# Side-chain swaps in a minibinder against CheW

The target was CheW from Brockia lithotrophica, annotated as a purine-binding chemotaxis protein. The site centered on an exposed strand and nearby loops, where charged side chains lay beside small hydrophobic ones.

Target sequence: MELLRTEGKEGRERESKFVFFRLGSEMYGVDVRYVRSIERLGAVTRVPHSPPYVRGVMNLRGSVIPLVDLRLRLGLPAGETSERTRVLIVNLGDKEIGYIVDEANDVRDLTEASVEPTPEVAKTERARYLAGVARIGEELVLLLDLTRILNEEETQELEEMR

Starting binder, 87 residues: MDREEFREELLRRGLLDSAIEDAFEEIAGEPGGEEKLERVLEILEELSDEEMEEYREYYEENRDEDPREAARRLLERLDEEYRRRRQ

Computed backbone of the complex, before any changes:
């Protein structure tokens, strides 16, 4: 018996929980297992010479969290912050990263059957970060793979900002 | 009490932030606190999305002034709702 075999797993009727958030007019989702918390955007301290998609750092309860502007990382137009702006605090291994999003306040279960492949016509730089597309009611939700947003080198650069 | 189950439910309801985590730990450390938090978890699982909206709105409206106190008050209100339904 293969030790990593999915016996006893939820594979046949697998559900994964996703945090839903908005960038501009589009809805996105990420696997909740990577999300430690969802915070309001606090005071941002700029970091000189950081990449364009880095907004700076934020102090979260004594921890210094690097902030990635997810709009800019995905090649979307810059947006303005508002009272609905949120930071997804994400754990990737032993590293914490904050992803700034326009709005986030929903978590839902999705089954594998509800996920469709990314449409071919959406072959943009953004497509390389997508795990797929899901339909929720009348809306399409673009599912991001958080492990693809930053490569190892970029992640290490953020860690040095802490 | 199953801390991970509670965290997942708070995330599902859009309520997990650092202030809520701190309030949770505060209450868990008090006499009777773990029982209270179990009741909160149960009511979180019972409330419809529409019913939860008033609790999220309360929290969002009140957290600017004192996030820790607003978070604590939210958890207490959920406990009160649990007890009200078990009248």
């Amino acid at each position: 018996m293969e030790l990593l075999r999915t016996e006893g797993k939820e594979g046949r009727e697998r559900e994964s929980k996703f945090v839903f958030f908005r960038l501009g007019s589009e809805m996105y989702g990420v696997d909740v297992r990577y999300v430690r918390s969802i915070e309001r955007l606090g005071a941002v301290t700029r970091v000189p010479h950081s990449p364009p998609y880095v907004r700076g750092v934020m102090n979260l309860r004594g921890s210094v969290i690097p902030l990635v502007d997810l709009r800019l990382r995905l090649g979307l137009p810059a947006g303005e912050t508002s009272e609905r702006t949120r930071v997804l605090i994400v754990n990737l291994g032993d590293k914490e990263i904050g992803y700034i999003v326009d709005e986030a306040n929903d978590v839902r279960d999705l089954t594998e059957a509800s996920v469709e492949p990314t449409p071919e016509v959406a072959k943009t730089e953004r497509a390389r970060y997508l795990a797929g597309v899901a339909r929720i009611g009348e809306e399409l939700v673009l599912l991001l793979d958080l492990t693809r947003i930053l490569n190892e080198e970029e992640t290490q650069e953020l860690e040095e900002m802490r | 009490m199953d801390r991970e189950e509670f965290r997942e439910e708070l995330l599902r309801r859009g309520l997990l932030d650092s202030a809520i985590e701190d309030a949770f730990e505060e209450i868990a450390g008090e006499p009777g606190g773990e029982e209270k938090l179990e009741r909160v978890l149960e009511i979180l699982e019972e409330l419809s999305d529409e019913e939860m909206e008033e609790y999220r709105e309360y929290y969002e409206e009140n957290r600017d002034e004192d996030p820790r106190e607003a978070a604590r008050r939210l958890l207490e209100r959920l406990d009160e709702e649990y007890r009200r339904r078990r009248q």

All structures here were modeled, and every verdict on binding was a prediction drawn from those models, with nothing measured.

At the start, binder Leu16 made a backbone-to-backbone hydrogen bond with target Ile38, and binder Ser18 hydrogen-bonded to target Glu39. Acidic binder residues paired with target Arg36, Arg40, Arg61 and Arg86. A script chose the swaps, and each mutant was built on and compared with the best design so far, the incumbent.

## Mutant 1: A19P and R63Y

Binder Ala19, in helix 2, grazed target Arg61, while Arg63, in helix 4, lay against the like-charged target Arg40. The double mutant was predicted to bind better and became the incumbent.

The pose shifted, leaving Pro19 brushing target Glu39 and Tyr63 resting on Arg40. An aromatic ring can lie against arginine without charge repulsion, and proline can stiffen the start of a helix. Either could have helped.

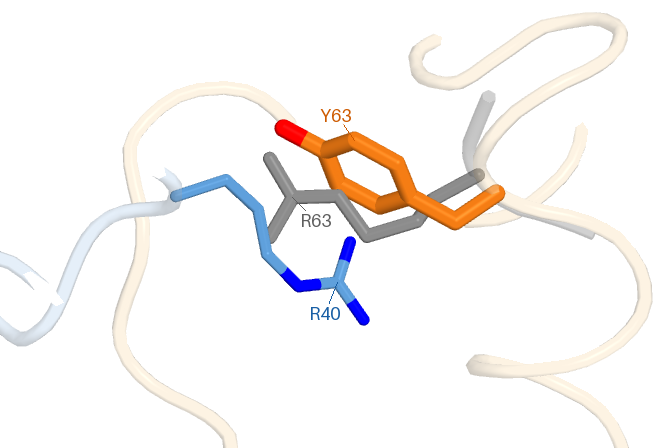
R63Y beside target Arg40, with the old side chain in gray, the new one in orange and target residues in blue. The close-ups each come from a single predicted structure, whose polar contacts are dashed; the description keeps to bonds found in a majority of the models.

## Mutant 2: L16E and E21Q

Binder Leu16, in the loop after helix 1, touched target Ser37 and bonded to the Ile38 backbone. Glu21, in helix 2, formed salt bridges with target Arg36 and Arg61. This pair outperformed the incumbent in silico, and both swaps were kept.

In a shifted pose, Glu16 retained the backbone bond, while Gln21 only skimmed the target. Binder Arg7 gained a hydrogen bond to the target Val35 backbone, and Leu11 reached target Ser37. The new seating may have outweighed the lost salt bridges.

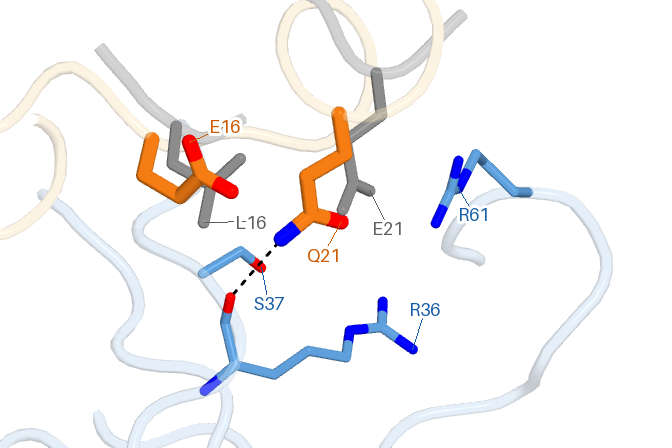
L16E and E21Q with target Arg36, Ser37 and Arg61.

## Mutant 3: R7W and E8W

In binder helix 1, Arg7 hydrogen-bonded to the target Val35 backbone and Glu8 leaned on target Val32. Replacing both with tryptophan was computed to be strongly unfavorable, and the mutant was dropped.

It could not be placed reliably on the target. Adjacent bulky rings may have crowded this face of the helix, though neither swap could be blamed individually.

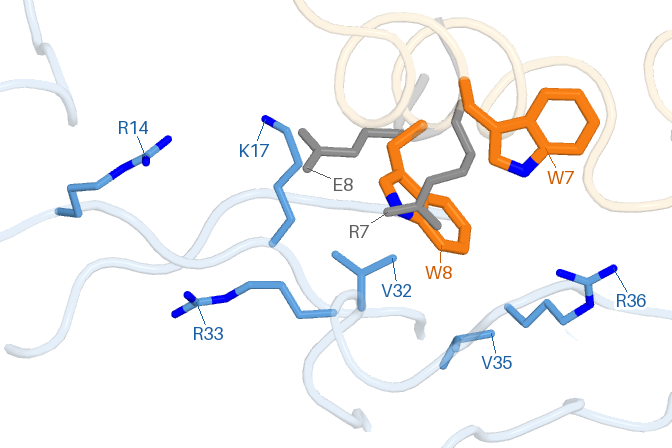
R7W and E8W near target Arg14, Lys17, Val32, Arg33, Val35 and Arg36.

## Mutant 4: E60W

Binder Glu60, in helix 4, made only glancing contact with target Arg40 and Arg86. The tryptophan mutant was predicted to bind far worse, so Glu60 stayed.

No dependable binding pose emerged. Even loosely engaged, a carboxylate probably offset the charge of those arginines, which a large neutral ring could not do.

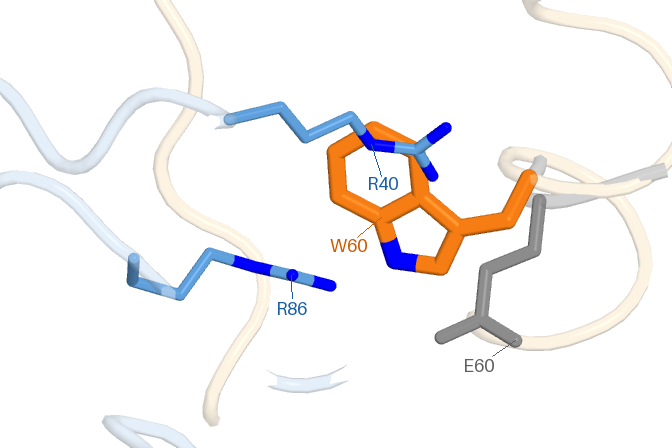
E60W laid onto the earlier design's pose, with target Arg40 and Arg86.

## Mutant 5: S18Q

At the start of helix 2, binder Ser18 hydrogen-bonded to target Glu39 through both backbone and side chain, and also bonded to and touched target Arg61. Glutamine underperformed badly in silico and was rejected.

The model gave no trustworthy placement. Serine's hydroxyl sits close to the backbone, and a longer side chain probably could not reproduce that compact bonding arrangement.

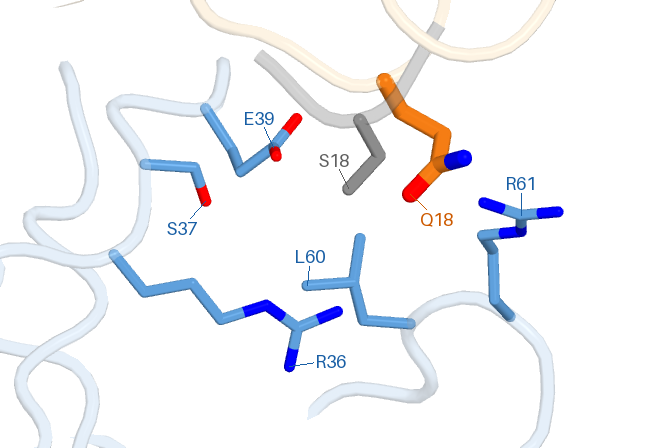
S18Q among target Arg36, Ser37, Glu39, Leu60 and Arg61.

## Mutant 6: R13H

Binder Arg13, in helix 1, just reached target Val107. The swap to histidine was computed to be favorable and was carried forward.

His13 had no persistent target contact. Elsewhere, binder Asp17 settled against target Glu39 and Gln21 against target Arg61, while binder Asp49 approached the like-charged target Asp106. These mixed changes did not clearly explain the gain.

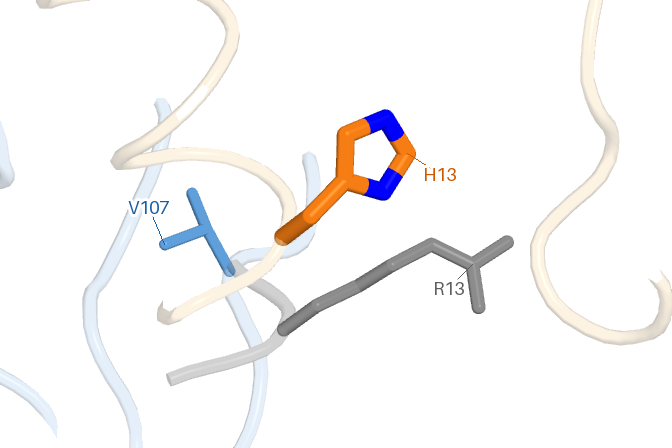
R13H near target Val107.

## Mutant 7: E16F and E60L

Binder Glu16 touched target Ser37 and held the backbone bond to Ile38, and binder Glu60 now formed salt bridges with target Arg40 and Arg86. With both made hydrophobic, predicted binding was much worse, and the incumbent stood.

The pose became uncertain. Leucine could not form those salt bridges, a plausible cost given E60W, but the share due to Phe16 was unknown.

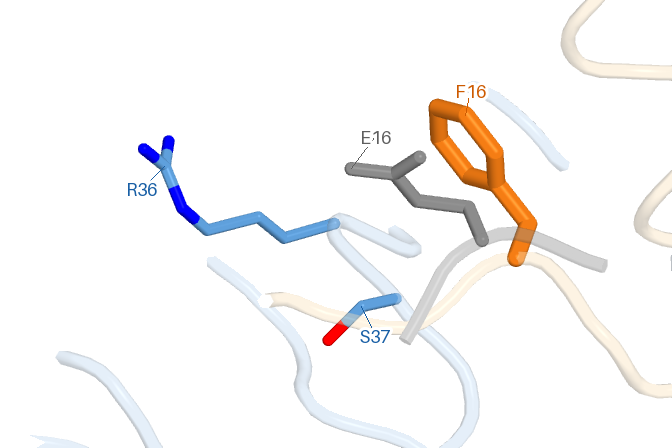
E16F with target Arg36 and Ser37.

## Mutant 8: L11I and Q21W

Binder Leu11, in helix 1, nestled among target Val32, Val35, Ser37 and Ile38. Gln21 touched and hydrogen-bonded to target Arg61. The mutant fell far short of the incumbent in silico and was discarded.

The binder moved, putting Ile11 against target Ile38, Asp106 and Val107 and leaving Trp21 without a lasting partner. Binder Glu4 and Arg7 lost their bonds to target Arg36, while Glu8 gained a salt bridge to target Lys17. Isoleucine's different branching or tryptophan's bulk may have displaced the helix.

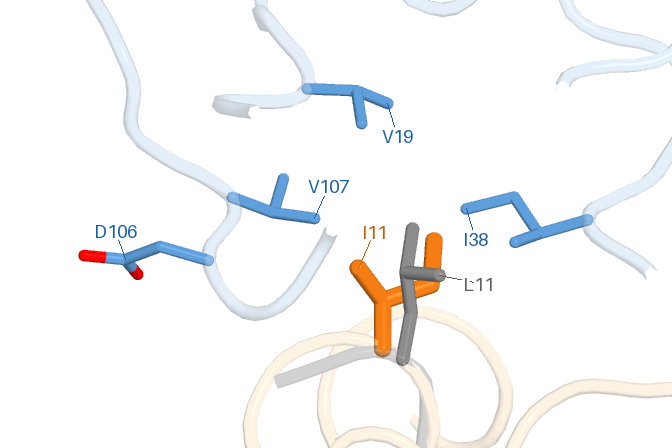
L11I with target Val19, Ile38, Asp106 and Val107, the old binder laid onto the new pose.

## Mutant 9: E16L

This swap restored the starting leucine in place of binder Glu16, which contacted target Ser37 and the Ile38 backbone. The reversion was computed to be highly unfavorable and was not kept.

Leu16 made the same contacts, but binder Glu4 lost its salt bridge to target Arg36, and Glu8 gained one to target Lys17. Local contacts did not account for the drop. It did suggest that Glu16 had contributed in mutant 2, perhaps by suiting the polar surroundings.

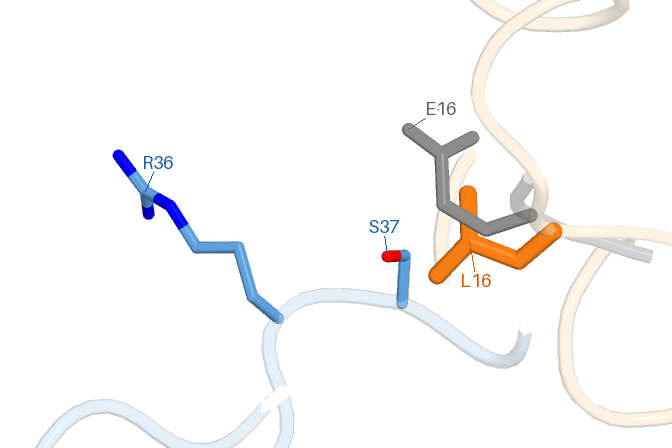
E16L beside target Arg36 and Ser37.

## Mutant 10: E16I and S18E

Binder Glu16 lay along target Ser37 and Ile38, while Ser18 bonded to target Glu39 and touched Arg61. Together these swaps were predicted to bind far worse, leaving the incumbent in place.

Ile16 preserved the existing contacts. Glu18 reached target Leu60 and gained a salt bridge and a hydrogen bond with Arg61, but lost the side-chain bond to Glu39. Binder Glu4 and Leu11 let go of target Arg36 and Val35, respectively. The new bonds apparently could not offset losing the serine hydroxyl, the polar group at position 16, or both.

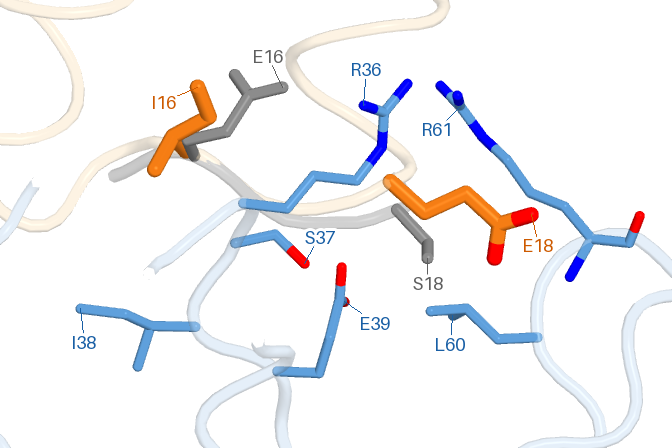
E16I and S18E with target Arg36, Ser37, Ile38, Glu39, Leu60 and Arg61.

## Mutant 11: E16Y

Binder Glu16, still against target Ser37 and bonded to the Ile38 backbone, was replaced with tyrosine. This mutant outperformed in silico and took over as the incumbent.

Tyr16 kept both contacts. In helix 1, binder Glu4 and Arg7 released target Arg36, while Glu5 paired with target Lys17, and Glu8 paired with target Arg14 and touched Val32. Tyrosine offers a broad surface with a polar tip, which may have suited this strand better than a purely hydrocarbon side chain. The rearranged salt bridges could also have contributed.

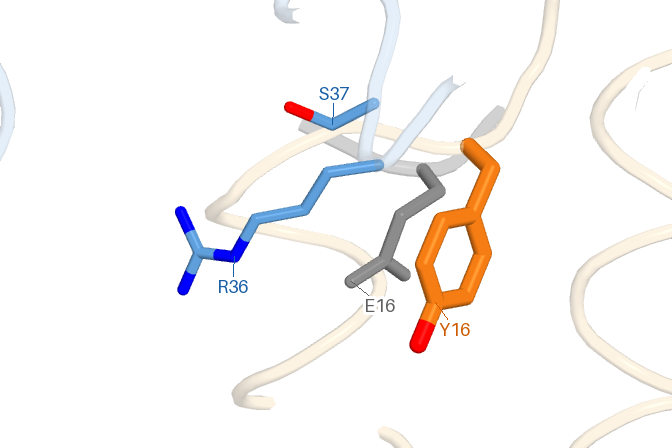
E16Y beside target Arg36 and Ser37.

## Mutant 12: E9W and D22Q

Binder Glu9, in helix 1, formed a salt bridge with target Lys17, as did Asp22, in helix 2, with target Arg61. The mutant underperformed by a wide margin in silico, and both acids were retained.

No reliable complex was obtained. Each swap removed a negative charge facing a positive one, so either or both may have been responsible.

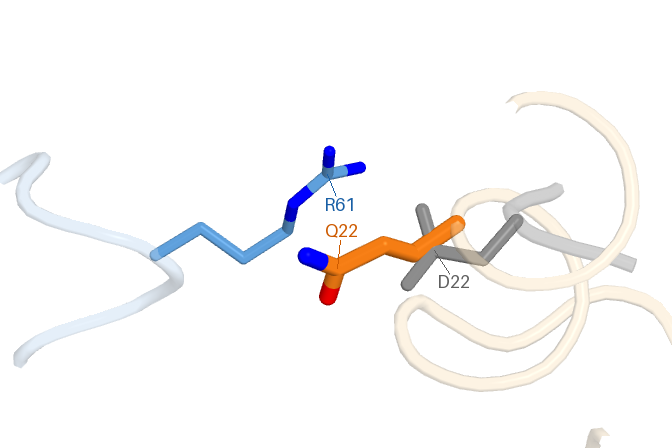
D22Q near target Arg61.

## Mutant 13: Y16K

Binder Tyr16 rested on target Ser37 and made the backbone bond to Ile38. Lysine was computed to be very unfavorable here, and tyrosine stayed.

The binder had no well-defined placement. Lysine can make the same backbone bond, so the likelier problem was its positive charge near target Arg36, or the loss of the ring.

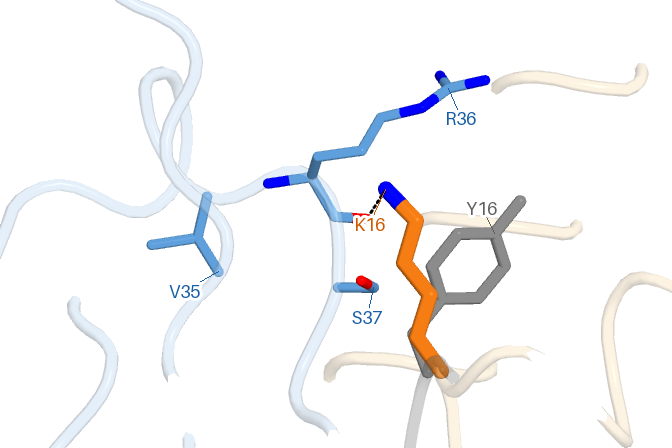
Y16K with target Val35, Arg36 and Ser37.

## Mutant 14: Q21R

In this incumbent, binder Gln21 lightly brushed target Arg36, Ser37 and Glu39. The arginine mutant was predicted to bind much worse and was set aside.

Arg21 sat near target Arg61, and binder Asp17 near target Glu39, both like-charge pairings. Helix 1 also lost its salt bridges to target Arg14 and Lys17. Repulsion at position 21 may have disturbed the wider interface.

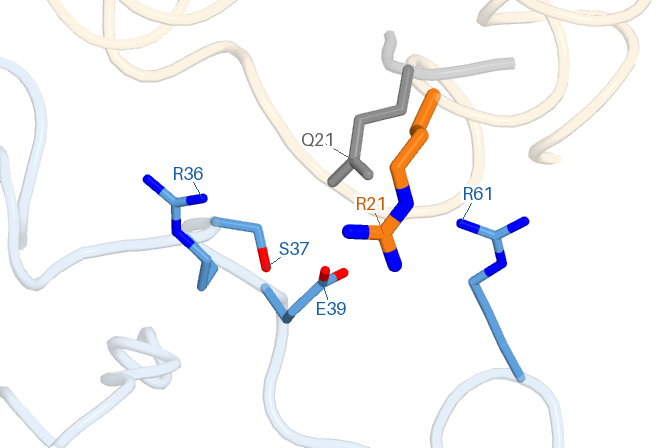
Q21R among target Arg36, Ser37, Glu39 and Arg61.

## Mutant 15: S18Q

This swap recurred on the newer background, where binder Ser18 bonded to target Glu39 and touched Arg61. It was computed to be strongly unfavorable, and serine was kept.

This time a pose emerged. Gln18 retained the backbone bond and the Arg61 contact but lacked the side-chain bond to Glu39, as Glu18 had. Binder Glu5, Glu8 and Glu60 lost salt bridges to target Lys17, Arg14 and Arg40, respectively. The short hydroxyl probably helped set the position of the whole binder.

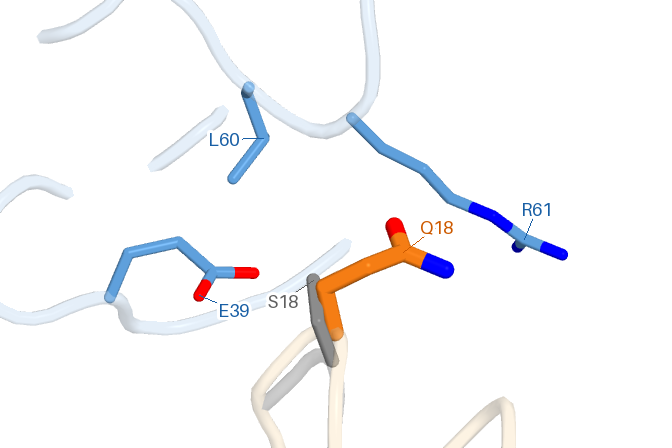
S18Q with target Glu39, Leu60 and Arg61.

## Mutant 16: Y63H

Binder Tyr63 lay against target Arg40. With histidine there, predicted binding was about the same, and the incumbent was unchanged.

His63 made the same contact. A smaller, largely neutral ring appeared sufficient, and the tyrosine hydroxyl seemed dispensable.

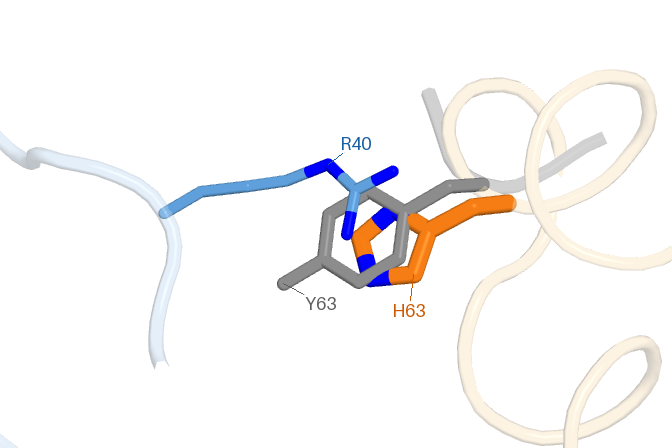
Y63H against target Arg40.

## Mutant 17: L11W and E60T

Binder Leu11 filled the patch formed by target Val32, Val35, Ser37 and Ile38, and Glu60 bridged target Arg40 and Arg86. In silico, this combination underperformed severely and was dropped.

Its pose was unresolved. Tryptophan may have overfilled the patch, and threonine lacked the charge and reach for the arginines. The effects could not be separated.

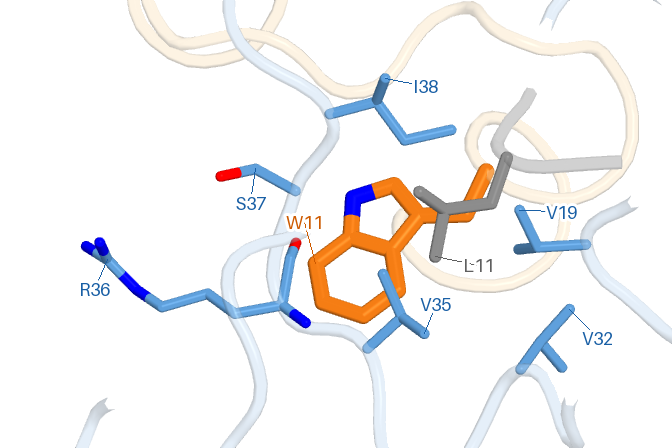
L11W laid onto the earlier design's pose, with target Val19, Val32, Val35, Arg36, Ser37 and Ile38.

## Mutant 18: R7F and R68I

Binder Arg7 hydrogen-bonded to the target Val35 backbone, whereas Arg68, in helix 5, had no consistent target contact. The mutant was predicted to bind far worse and was not adopted.

The model could not settle on a pose. Phenylalanine's side chain cannot donate a hydrogen bond, which made position 7 the more obvious suspect, although Ile68 might have disturbed the binder itself.

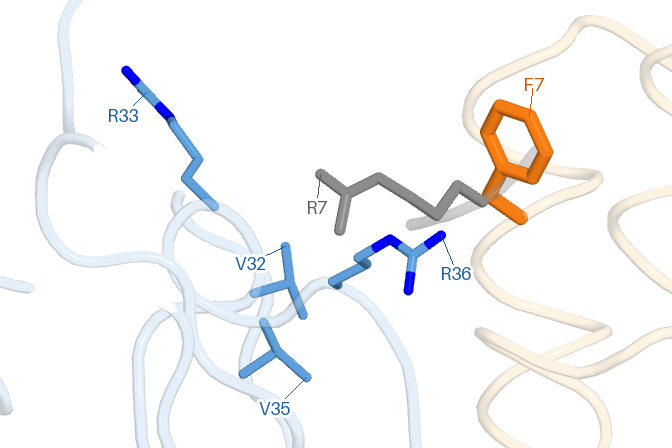
R7F laid onto the earlier design's pose, with target Val32, Arg33, Val35 and Arg36.

## The best design

Mutant 11 was the overall best, carrying R13H, L16Y, A19P, E21Q and R63Y relative to the start. It was predicted to bind far better than the starting design, and its interface was modeled with confidence.

Final sequence: MDREEFREELLRHGLYDSPIQDAFEEIAGEPGGEEKLERVLEILEELSDEEMEEYREYYEENYDEDPREAARRLLERLDEEYRRRRQ

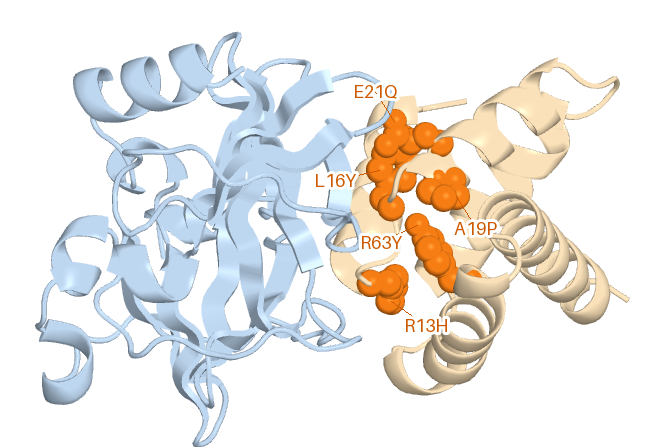
The final complex, with the target in pale blue, the binder in pale orange and side chains that differ from the start as orange spheres.

## What the predictions favored at this site

The predictions favored a binder loop bonded backbone-to-backbone with target Ile38, with tyrosine at binder position 16 against Ser37. Glutamate was the next best there, while leucine and lysine fared poorly. Binder position 18 called for a small hydroxyl side chain bonding to target Glu39. Leu11 covered the target's valine and isoleucine patch, and Arg7 bonded to the Val35 backbone, though both were only ever changed alongside other swaps.

Around that center, the models favored acids facing the target's basic residues: binder Glu60 at Arg40 and Arg86, Asp22 at Arg61, Glu5 and Glu9 at Lys17, Glu8 at Arg14, and Asp2 at Lys9. Of these, only Glu60 was tested alone. Either tyrosine or histidine served at binder position 63, against target Arg40.

The changes to avoid, by these predictions, were positive charge at binder positions 16 and 21, longer side chains at 18, and loss of the acid at 60. Every mutant that introduced tryptophan also fared much worse, suggesting that this surface rewarded matched charge and close fit more than added bulk.